Student: The target is a putative Se/S carrier protein-like domain-containing protein from a Clostridiales bacterium: MENIIAVFNNRSHTMQFASYLKRMGVRCKTINTPRELSVSCGISAIFPYANLKQAKFILDRYRFSSFVKFYLIYTNGVFKKYQPL

The starting design is a 94-residue minibinder: GPSEKTRKAAKKMFKEVKLDEKKQDAFAEIMNTILENPKASDQELYAKGKAIFKKRLPNASEEDFMEVYMLARDVEPEPGITAEEALELLRALA

Folding the sequences together gives this model.
């Protein structure tokens, strides 16, 4: 299963974004932002790739100024890979 | 006749809602379904809302559904009036 990570520069925005996604029935969690993504220690939202449309709708409707980028997360054997979207 | 209090409640329930008539009907039914199912999960409510919207507006986009659904989740309930009753009142006043 492929997951998306949504990176924000503001922890409050991450939590608010995750809350809106959950309200739409999306199985969304918060995680520590992976160091590979070149952001300071922070929190990101992780949710299934199938729910990218809902995530994009939430970003557009609620306008999160600290949003950085979505990354597709998948494994290649032992290693996780992050592809910017 | 509708009292000023009732008209105010209806307007508050539908504030910032600029939806055509069929979307307003879907909005009102979705809102009532959410209110009538306080123990339902977010996943269950979203599925129920989607079914209601698709039945009323089978050719509308998923983005249209998401807009109507999130408006219905954002509306604060008013005691003594259903969303359908409030919608009827607002249409009669227009």
């Amino acid at each position: 299963m492929e997951n998306i990570i949504a990176v924000f520069n503001n922890r409050s925005h991450t939590m608010q974004f995750a809350s809106y996604l959950k309200r739409m029935g999306v199985r969304c969690k918060t995680i520590n932002t992976p160091r590979e993504l070149s952001v300071s220690c922070g929190i990101s939202a992780i949710f299934p790739y199938a729910n990218l449309k809902q995530a994009k709708f939430i970003l557009d409707r609620y306008r999160f100024s600290s949003f950085v980028k979505f990354y597709l997360i998948y494994t290649n054997g032992v290693f996780k890979k992050y592809q910017p979207l | 006749g509708p009292s000023e209090k009732t008209r105010k409640a209806a307007k508050k329930m539908f504030k910032e809602v600029k939806l055509d008539e069929k979307k307003q009907d879907a909005f009102a039914e979705i809102m009532n379904t959410i209110l009538e199912n306080p123990k339902a999960s977010d996943q269950e409510l979203y599925a129920k809302g989607k079914a209601i919207f698709k039945k009323r507006l089978p050719n509308a986009s998923e983005e249209d559904f998401m807009e109507v659904y999130m408006l219905a989740r954002d509306v604060e309930p008013e005691p003594g009036i259903t969303a359908e009753e409030a919608l009827e009142l607002l249409r009669a006043l227009a």

How does it sit?

Tutor: All structures and binding effects here are computed, not measured. The binder uses its third and fourth helices. On helix 3, D42, Q43 and Y46 lie along target residues K22 to G25. On helix 4, M66, E67 and M70 cover a patch that includes the target's M24 and F57. Around them, E62 pairs with target K53, R73 hydrogen-bonds to the backbone of target R23, and D74 engages target R23, R61 and Y62.

Student: What does M66->F + L71->R do?

Tutor: Predicted binding is essentially unchanged. F66 keeps methionine's contacts with target M24, Q54 and F57 and adds K53. However, R71 puts a positive charge beside target R61, and the binder's D74 loses its salt bridge there. A gain and a loss may cancel.

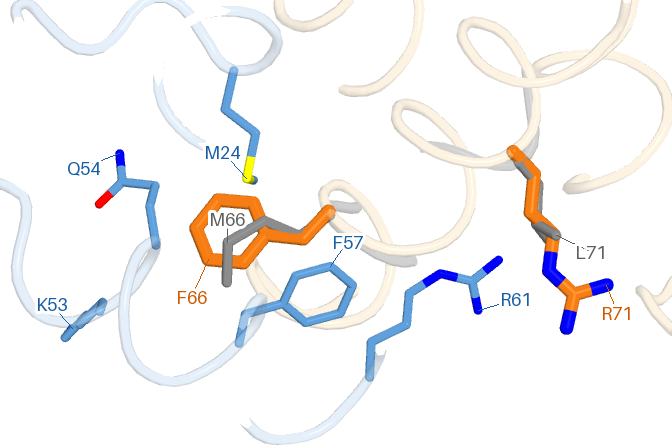
M66->F + L71->R near target M24, F57 and R61, with old side chains gray, new ones orange and target residues blue. The close-ups each come from a single predicted structure, whose polar contacts are dashed; the description keeps to bonds found in a majority of the models.

Student: And Q43->R + M66->Q?

Tutor: Computed binding goes down sharply, and no reliable pose emerges. Q43 lay against target G25. Arginine there adds charge near a basic stretch, while Q66 brings a polar amide to a greasy patch; either could be responsible.

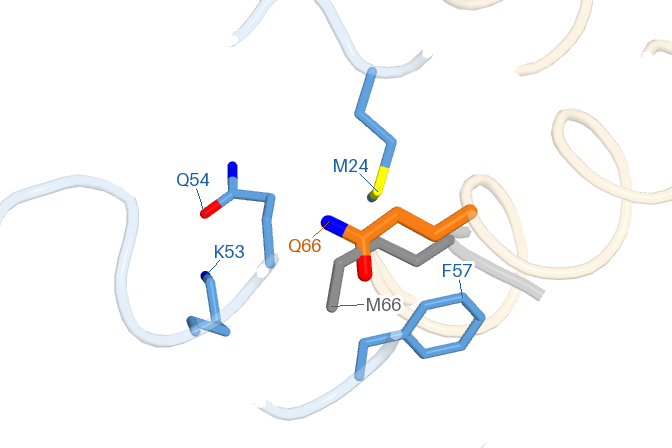
M66->Q with target M24, K53, Q54 and F57.

Student: What about Y46->F + M66->V?

Tutor: This mutant is predicted to bind much more weakly, and its placement is uncertain. Both original residues touch target M24. Phenylalanine drops only a hydroxyl, whereas valine is shorter than methionine and less suited to a helix, so I suspect it more.

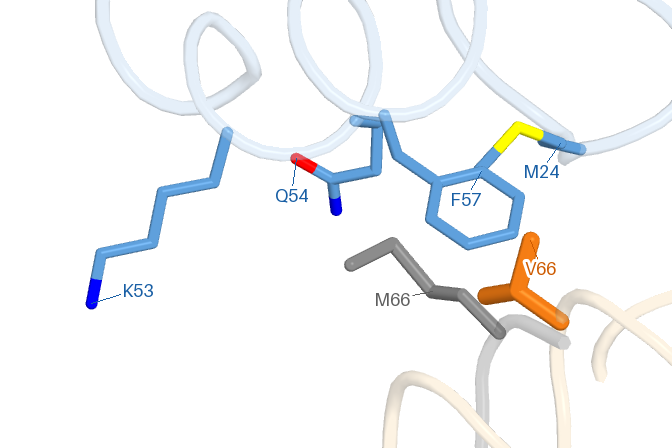
M66->V with target M24, K53, Q54 and F57.

Student: Suppose it's M66->V + R73->D?

Tutor: Predicted binding is greatly reduced, again without a trustworthy pose. Aspartate might seem a good partner for target R23, but it cannot donate R73's hydrogen bond to that backbone. With valine also present, the cause stays open.

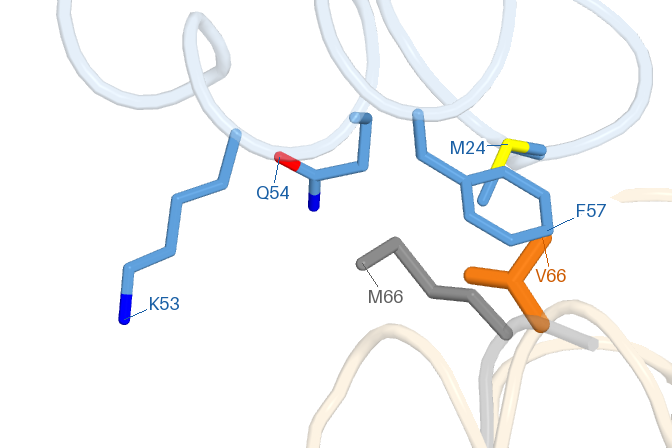
M66->V laid onto the earlier design's pose, by target M24, Q54 and F57.

Student: How does Y46->F + E67->K fare?

Tutor: Computed binding goes down. Positions 46 and 67 still touch target M24 and F57 respectively, but the binder's M70 slips off target Y62. Reversing a charge near this positive surface may be unfavorable.

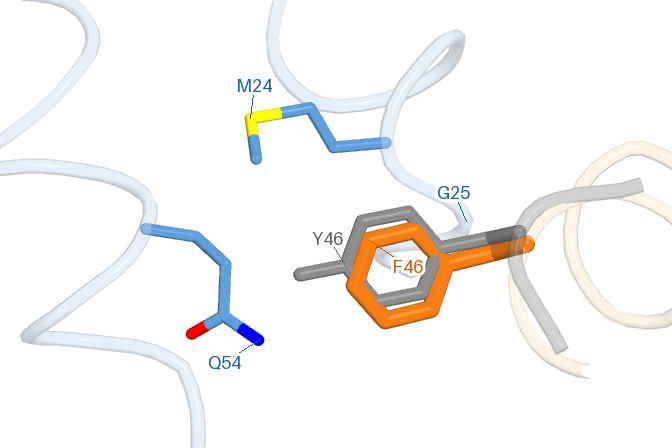
Y46->F beside target M24, G25 and Q54.

Student: What happens with L19->Y + D42->N?

Tutor: It is predicted to bind more weakly. N42 gains a hydrogen bond to the target's K22 backbone, but M70 loses target F57 and Y62, and D74 loses target R61. Binder position 19 lies in a loop without lasting target contact, so any effect from it is presumably indirect.

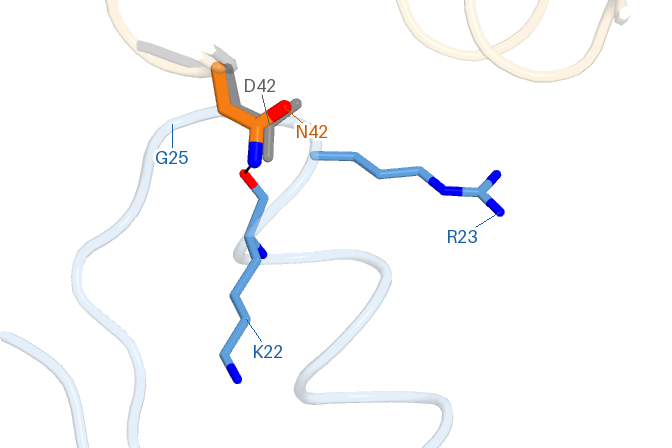
D42->N beside target K22, R23 and G25.

Student: And D42->N + P77->E?

Tutor: Predicted binding is improved, and this becomes the parent sequence. N42's amide can donate a hydrogen bond to the target's K22 backbone, which aspartate cannot. On helix 4, P77 made no stable contact, while E77 forms a salt bridge with target R23. Both plausibly help.

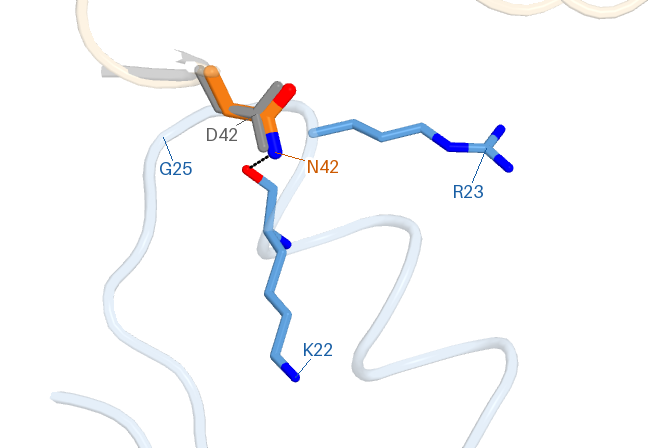
D42->N with target K22, R23 and G25.

Student: From that parent, what does Y46->M + R73->Y give?

Tutor: A large drop in computed binding. M46 still touches target M24, and Y73 rests on target R23, but the backbone hydrogen bond is gone. That bond may be worth more than relief from having two arginines close together.

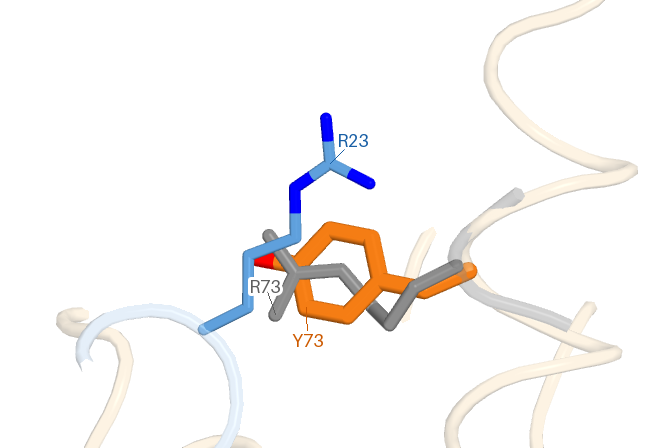
R73->Y beside target R23.

Student: How about Y46->M + M70->L?

Tutor: Predicted binding falls steeply. M70 spanned target R23, M24, F57 and Y62; the shorter, branched leucine reaches only M24 and F57. The binder's E67 also leaves F57. Lost reach is a likely cause, though M46, still against target M24, may contribute.

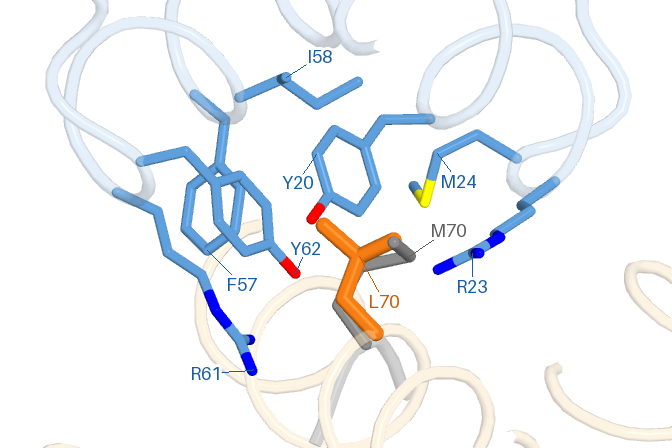
M70->L among target R23, M24, F57 and Y62.

Student: What follows from E67->R + M70->D?

Tutor: The mutant is predicted to bind far more weakly, and in a different pose. R67 loses target F57, while D70 pairs with target K22 and touches K29. The hydrophobic patch probably cannot accommodate a carboxylate in methionine's place.

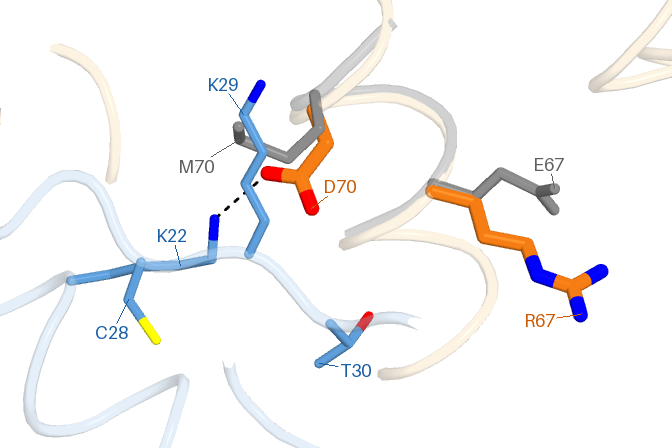
E67->R + M70->D near target K22 and K29, with the old binder laid onto the new pose.

Student: And R73->Q + D74->E?

Tutor: Computed binding goes down. E74 preserves aspartate's links to target R61 and Y62. Q73, though, only grazes target R23 and loses the backbone hydrogen bond, and M70 loses R23 too. That points toward the change at 73.

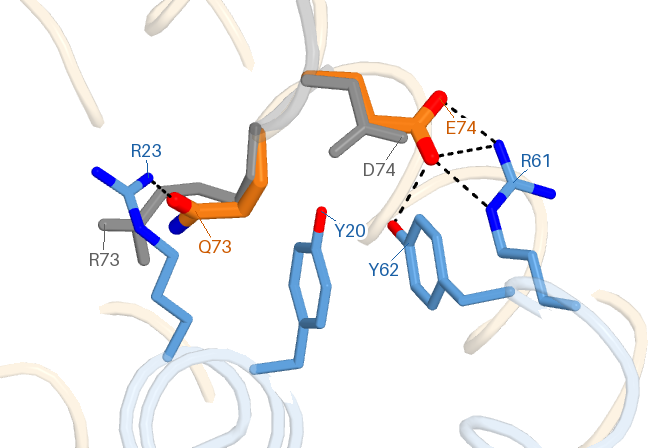
R73->Q + D74->E with target R23, R61 and Y62.

Student: What does E63->I + M70->L do?

Tutor: Predicted binding is strongly reduced. On helix 4, I63 settles against target F57, which glutamate only brushed. L70 holds target M24, F57 and Y62 but misses R23. Both L70 mutants lose that contact, which suggests that it matters, though neither isolates it.

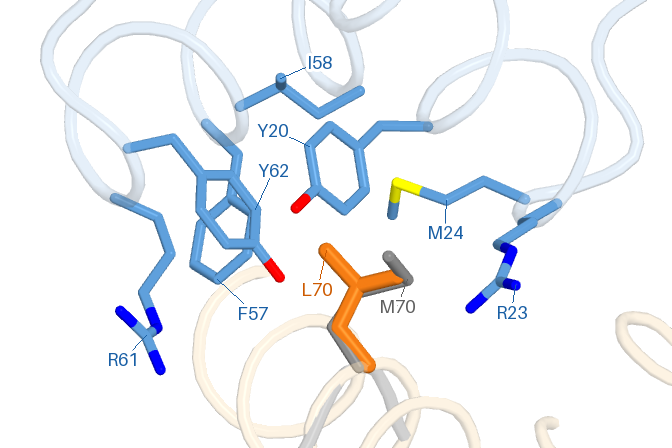
M70->L with target R23, M24, F57 and Y62.

Student: What about M70->W + D74->F?

Tutor: Computed binding stays about level. W70 gives up target R23 but adds Y20, I58 and a hydrogen bond to Y62, and the binder's Y46 gains one to target Q54. F74 forfeits aspartate's bonds to target R61 and Y62. Broader packing may offset those losses. The parent sequence stays.

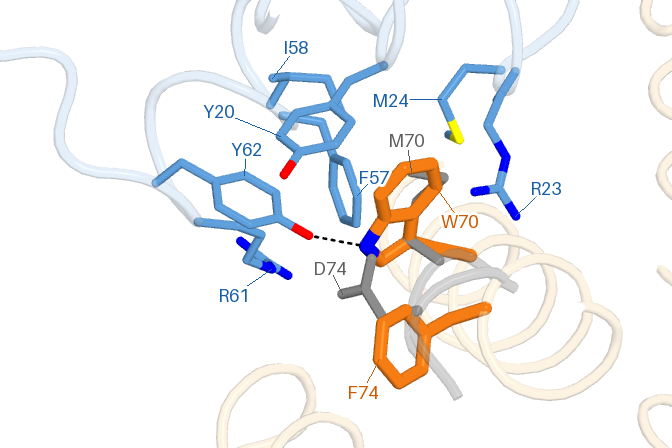
M70->W + D74->F among target Y20, F57, I58, R61 and Y62.

Student: And N42->D + R73->Q?

Tutor: This one is predicted to bind much more weakly. The hydrogen bonds to the target's K22 and R23 backbones both vanish. The fall exceeds that of the other Q73 mutant, consistent with N42 contributing, although that mutant also carried E74.

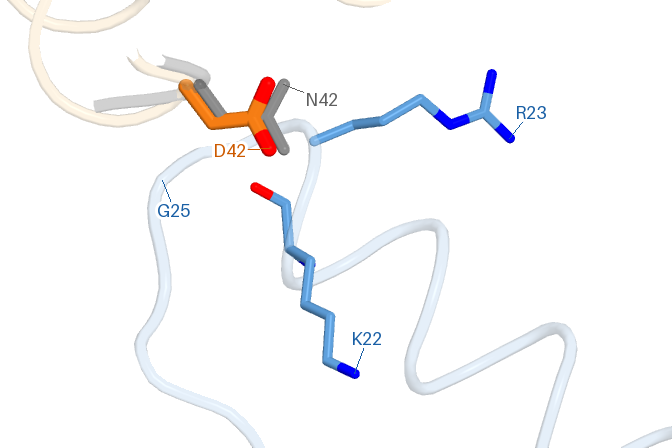
N42->D beside target K22, R23 and G25.

Student: How does N42->S + Y46->N compare?

Tutor: Predicted binding is about the same, so the parent sequence is kept. Serine's hydroxyl maintains the bond to the target's K22 backbone. N46 trades ring packing on target M24 for a hydrogen bond to its backbone, and the binder's E62 gains one to target Q54. Small polar groups apparently serve along this edge.

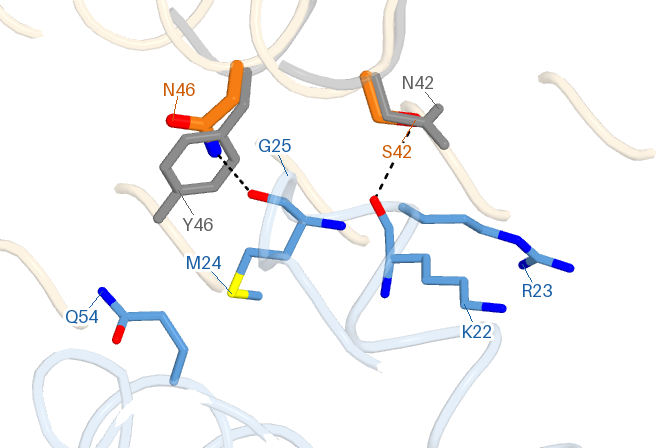
N42->S + Y46->N along target K22, R23, M24 and G25.

Student: What happens with Y46->W + D74->Y?

Tutor: Computed binding goes down. W46 extends from target M24 to G25, but Y74 abandons aspartate's bonds to target R61 and Y62, and M70 loses Y62. The binder's E67 picks up R61 and its M13 meets Y62, seemingly without making up the difference.

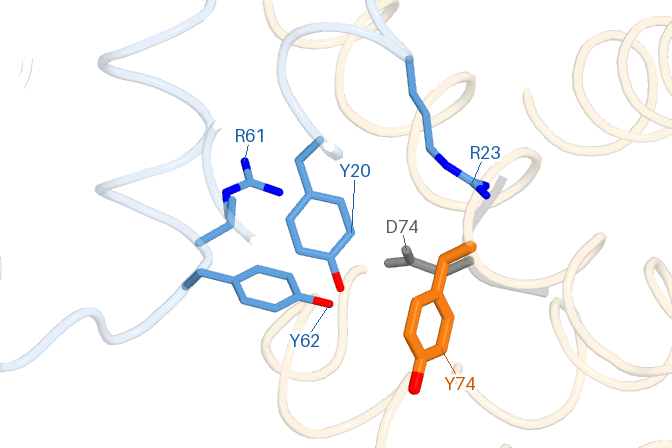
D74->Y near target Y20, R61 and Y62.

Student: And M66->V + D74->V?

Tutor: Predicted binding is heavily reduced. V66 keeps target M24 and F57 but loses Q54, and V74 cannot make aspartate's polar bonds. The salt bridge from E62 to target K53 breaks, and M70 leaves target Y62. Binder residues A9, K12 and M13 now reach the target, suggesting a shifted fit.

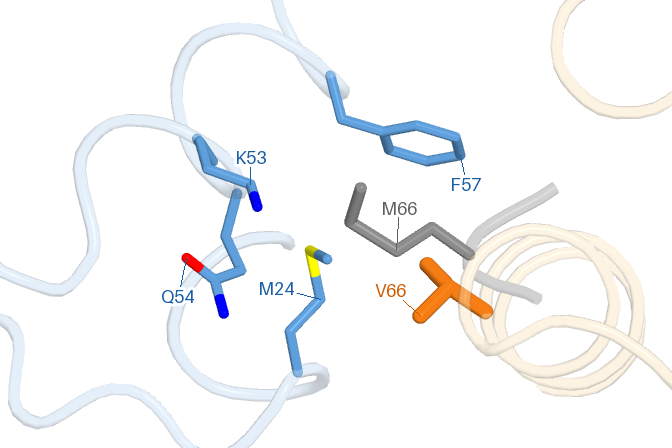
M66->V by target M24, K53, Q54 and F57.

Student: What does N42->T + E67->I give?

Tutor: Much weaker predicted binding. T42 keeps the bond to the target's K22 backbone but loses the packing on K22 and R23; I67 still touches target F57. M70 comes away from target F57 and Y62, and R73 packs less against R23. Both new side chains branch near the backbone, which may disturb the helices.

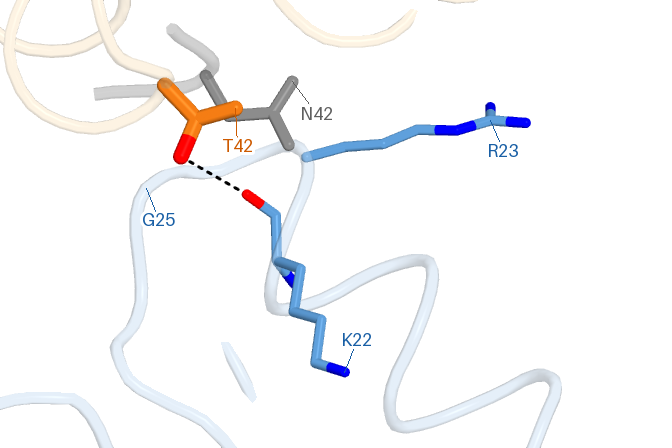
N42->T beside target K22, R23 and G25.

Student: How about M66->F + L93->A?

Tutor: It is predicted to bind more tightly and becomes the parent sequence. F66 again adds target K53 to M24, Q54 and F57, this time without R71 near target R61. Position 93, on helix 5, has no persistent target contact before or after. The ring filling the patch is the likelier explanation, though an indirect effect of alanine remains possible.

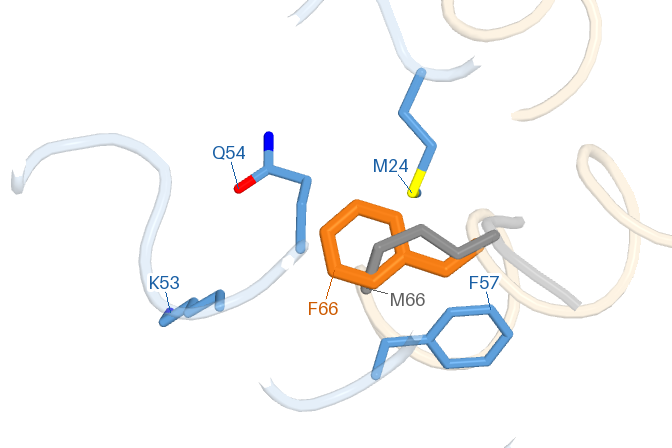
M66->F against target M24, K53, Q54 and F57.

Student: Which design is best overall?

Tutor: The one carrying D42->N + M66->F + P77->E + L93->A. It has a confidently modelled interface and is predicted to bind far more tightly than the start: GPSEKTRKAAKKMFKEVKLDEKKQDAFAEIMNTILENPKASNQELYAKGKAIFKKRLPNASEEDFFEVYMLARDVEEEPGITAEEALELLRAAA

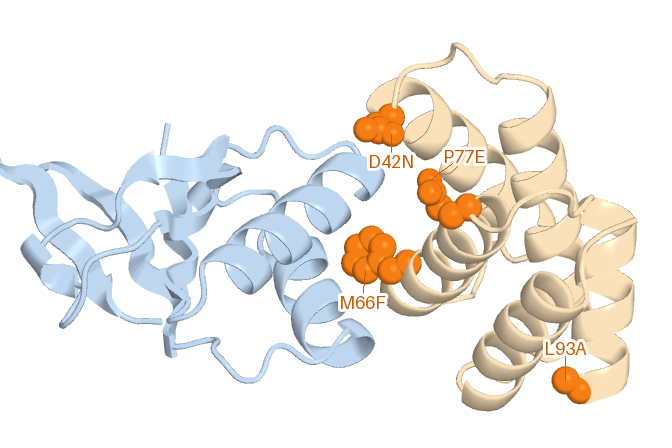
The final complex, with the target pale blue, the binder pale orange and side chains that differ from the start as orange spheres.

Student: So what does this target want from a binder?

Tutor: The predictions favor large hydrophobic side chains over the target's M24 and F57: phenylalanine at binder position 66 and methionine at 70, where tryptophan is tolerated alongside F74. At the edge, they favor hydrogen-bond donors to the target's backbone, N42 for K22 and R73 for R23. Position 46 works as tyrosine, or as asparagine alongside S42. Acidic residues at 62, 74 and 77 complement the target's K53, R61 and R23.

Changes come in pairs, so individual blame is tentative. Still, the predictions argue against valine or glutamine at 66, leucine or aspartate at 70, replacing R73 or E67, and removing the acid at 74 without a compensating gain in packing.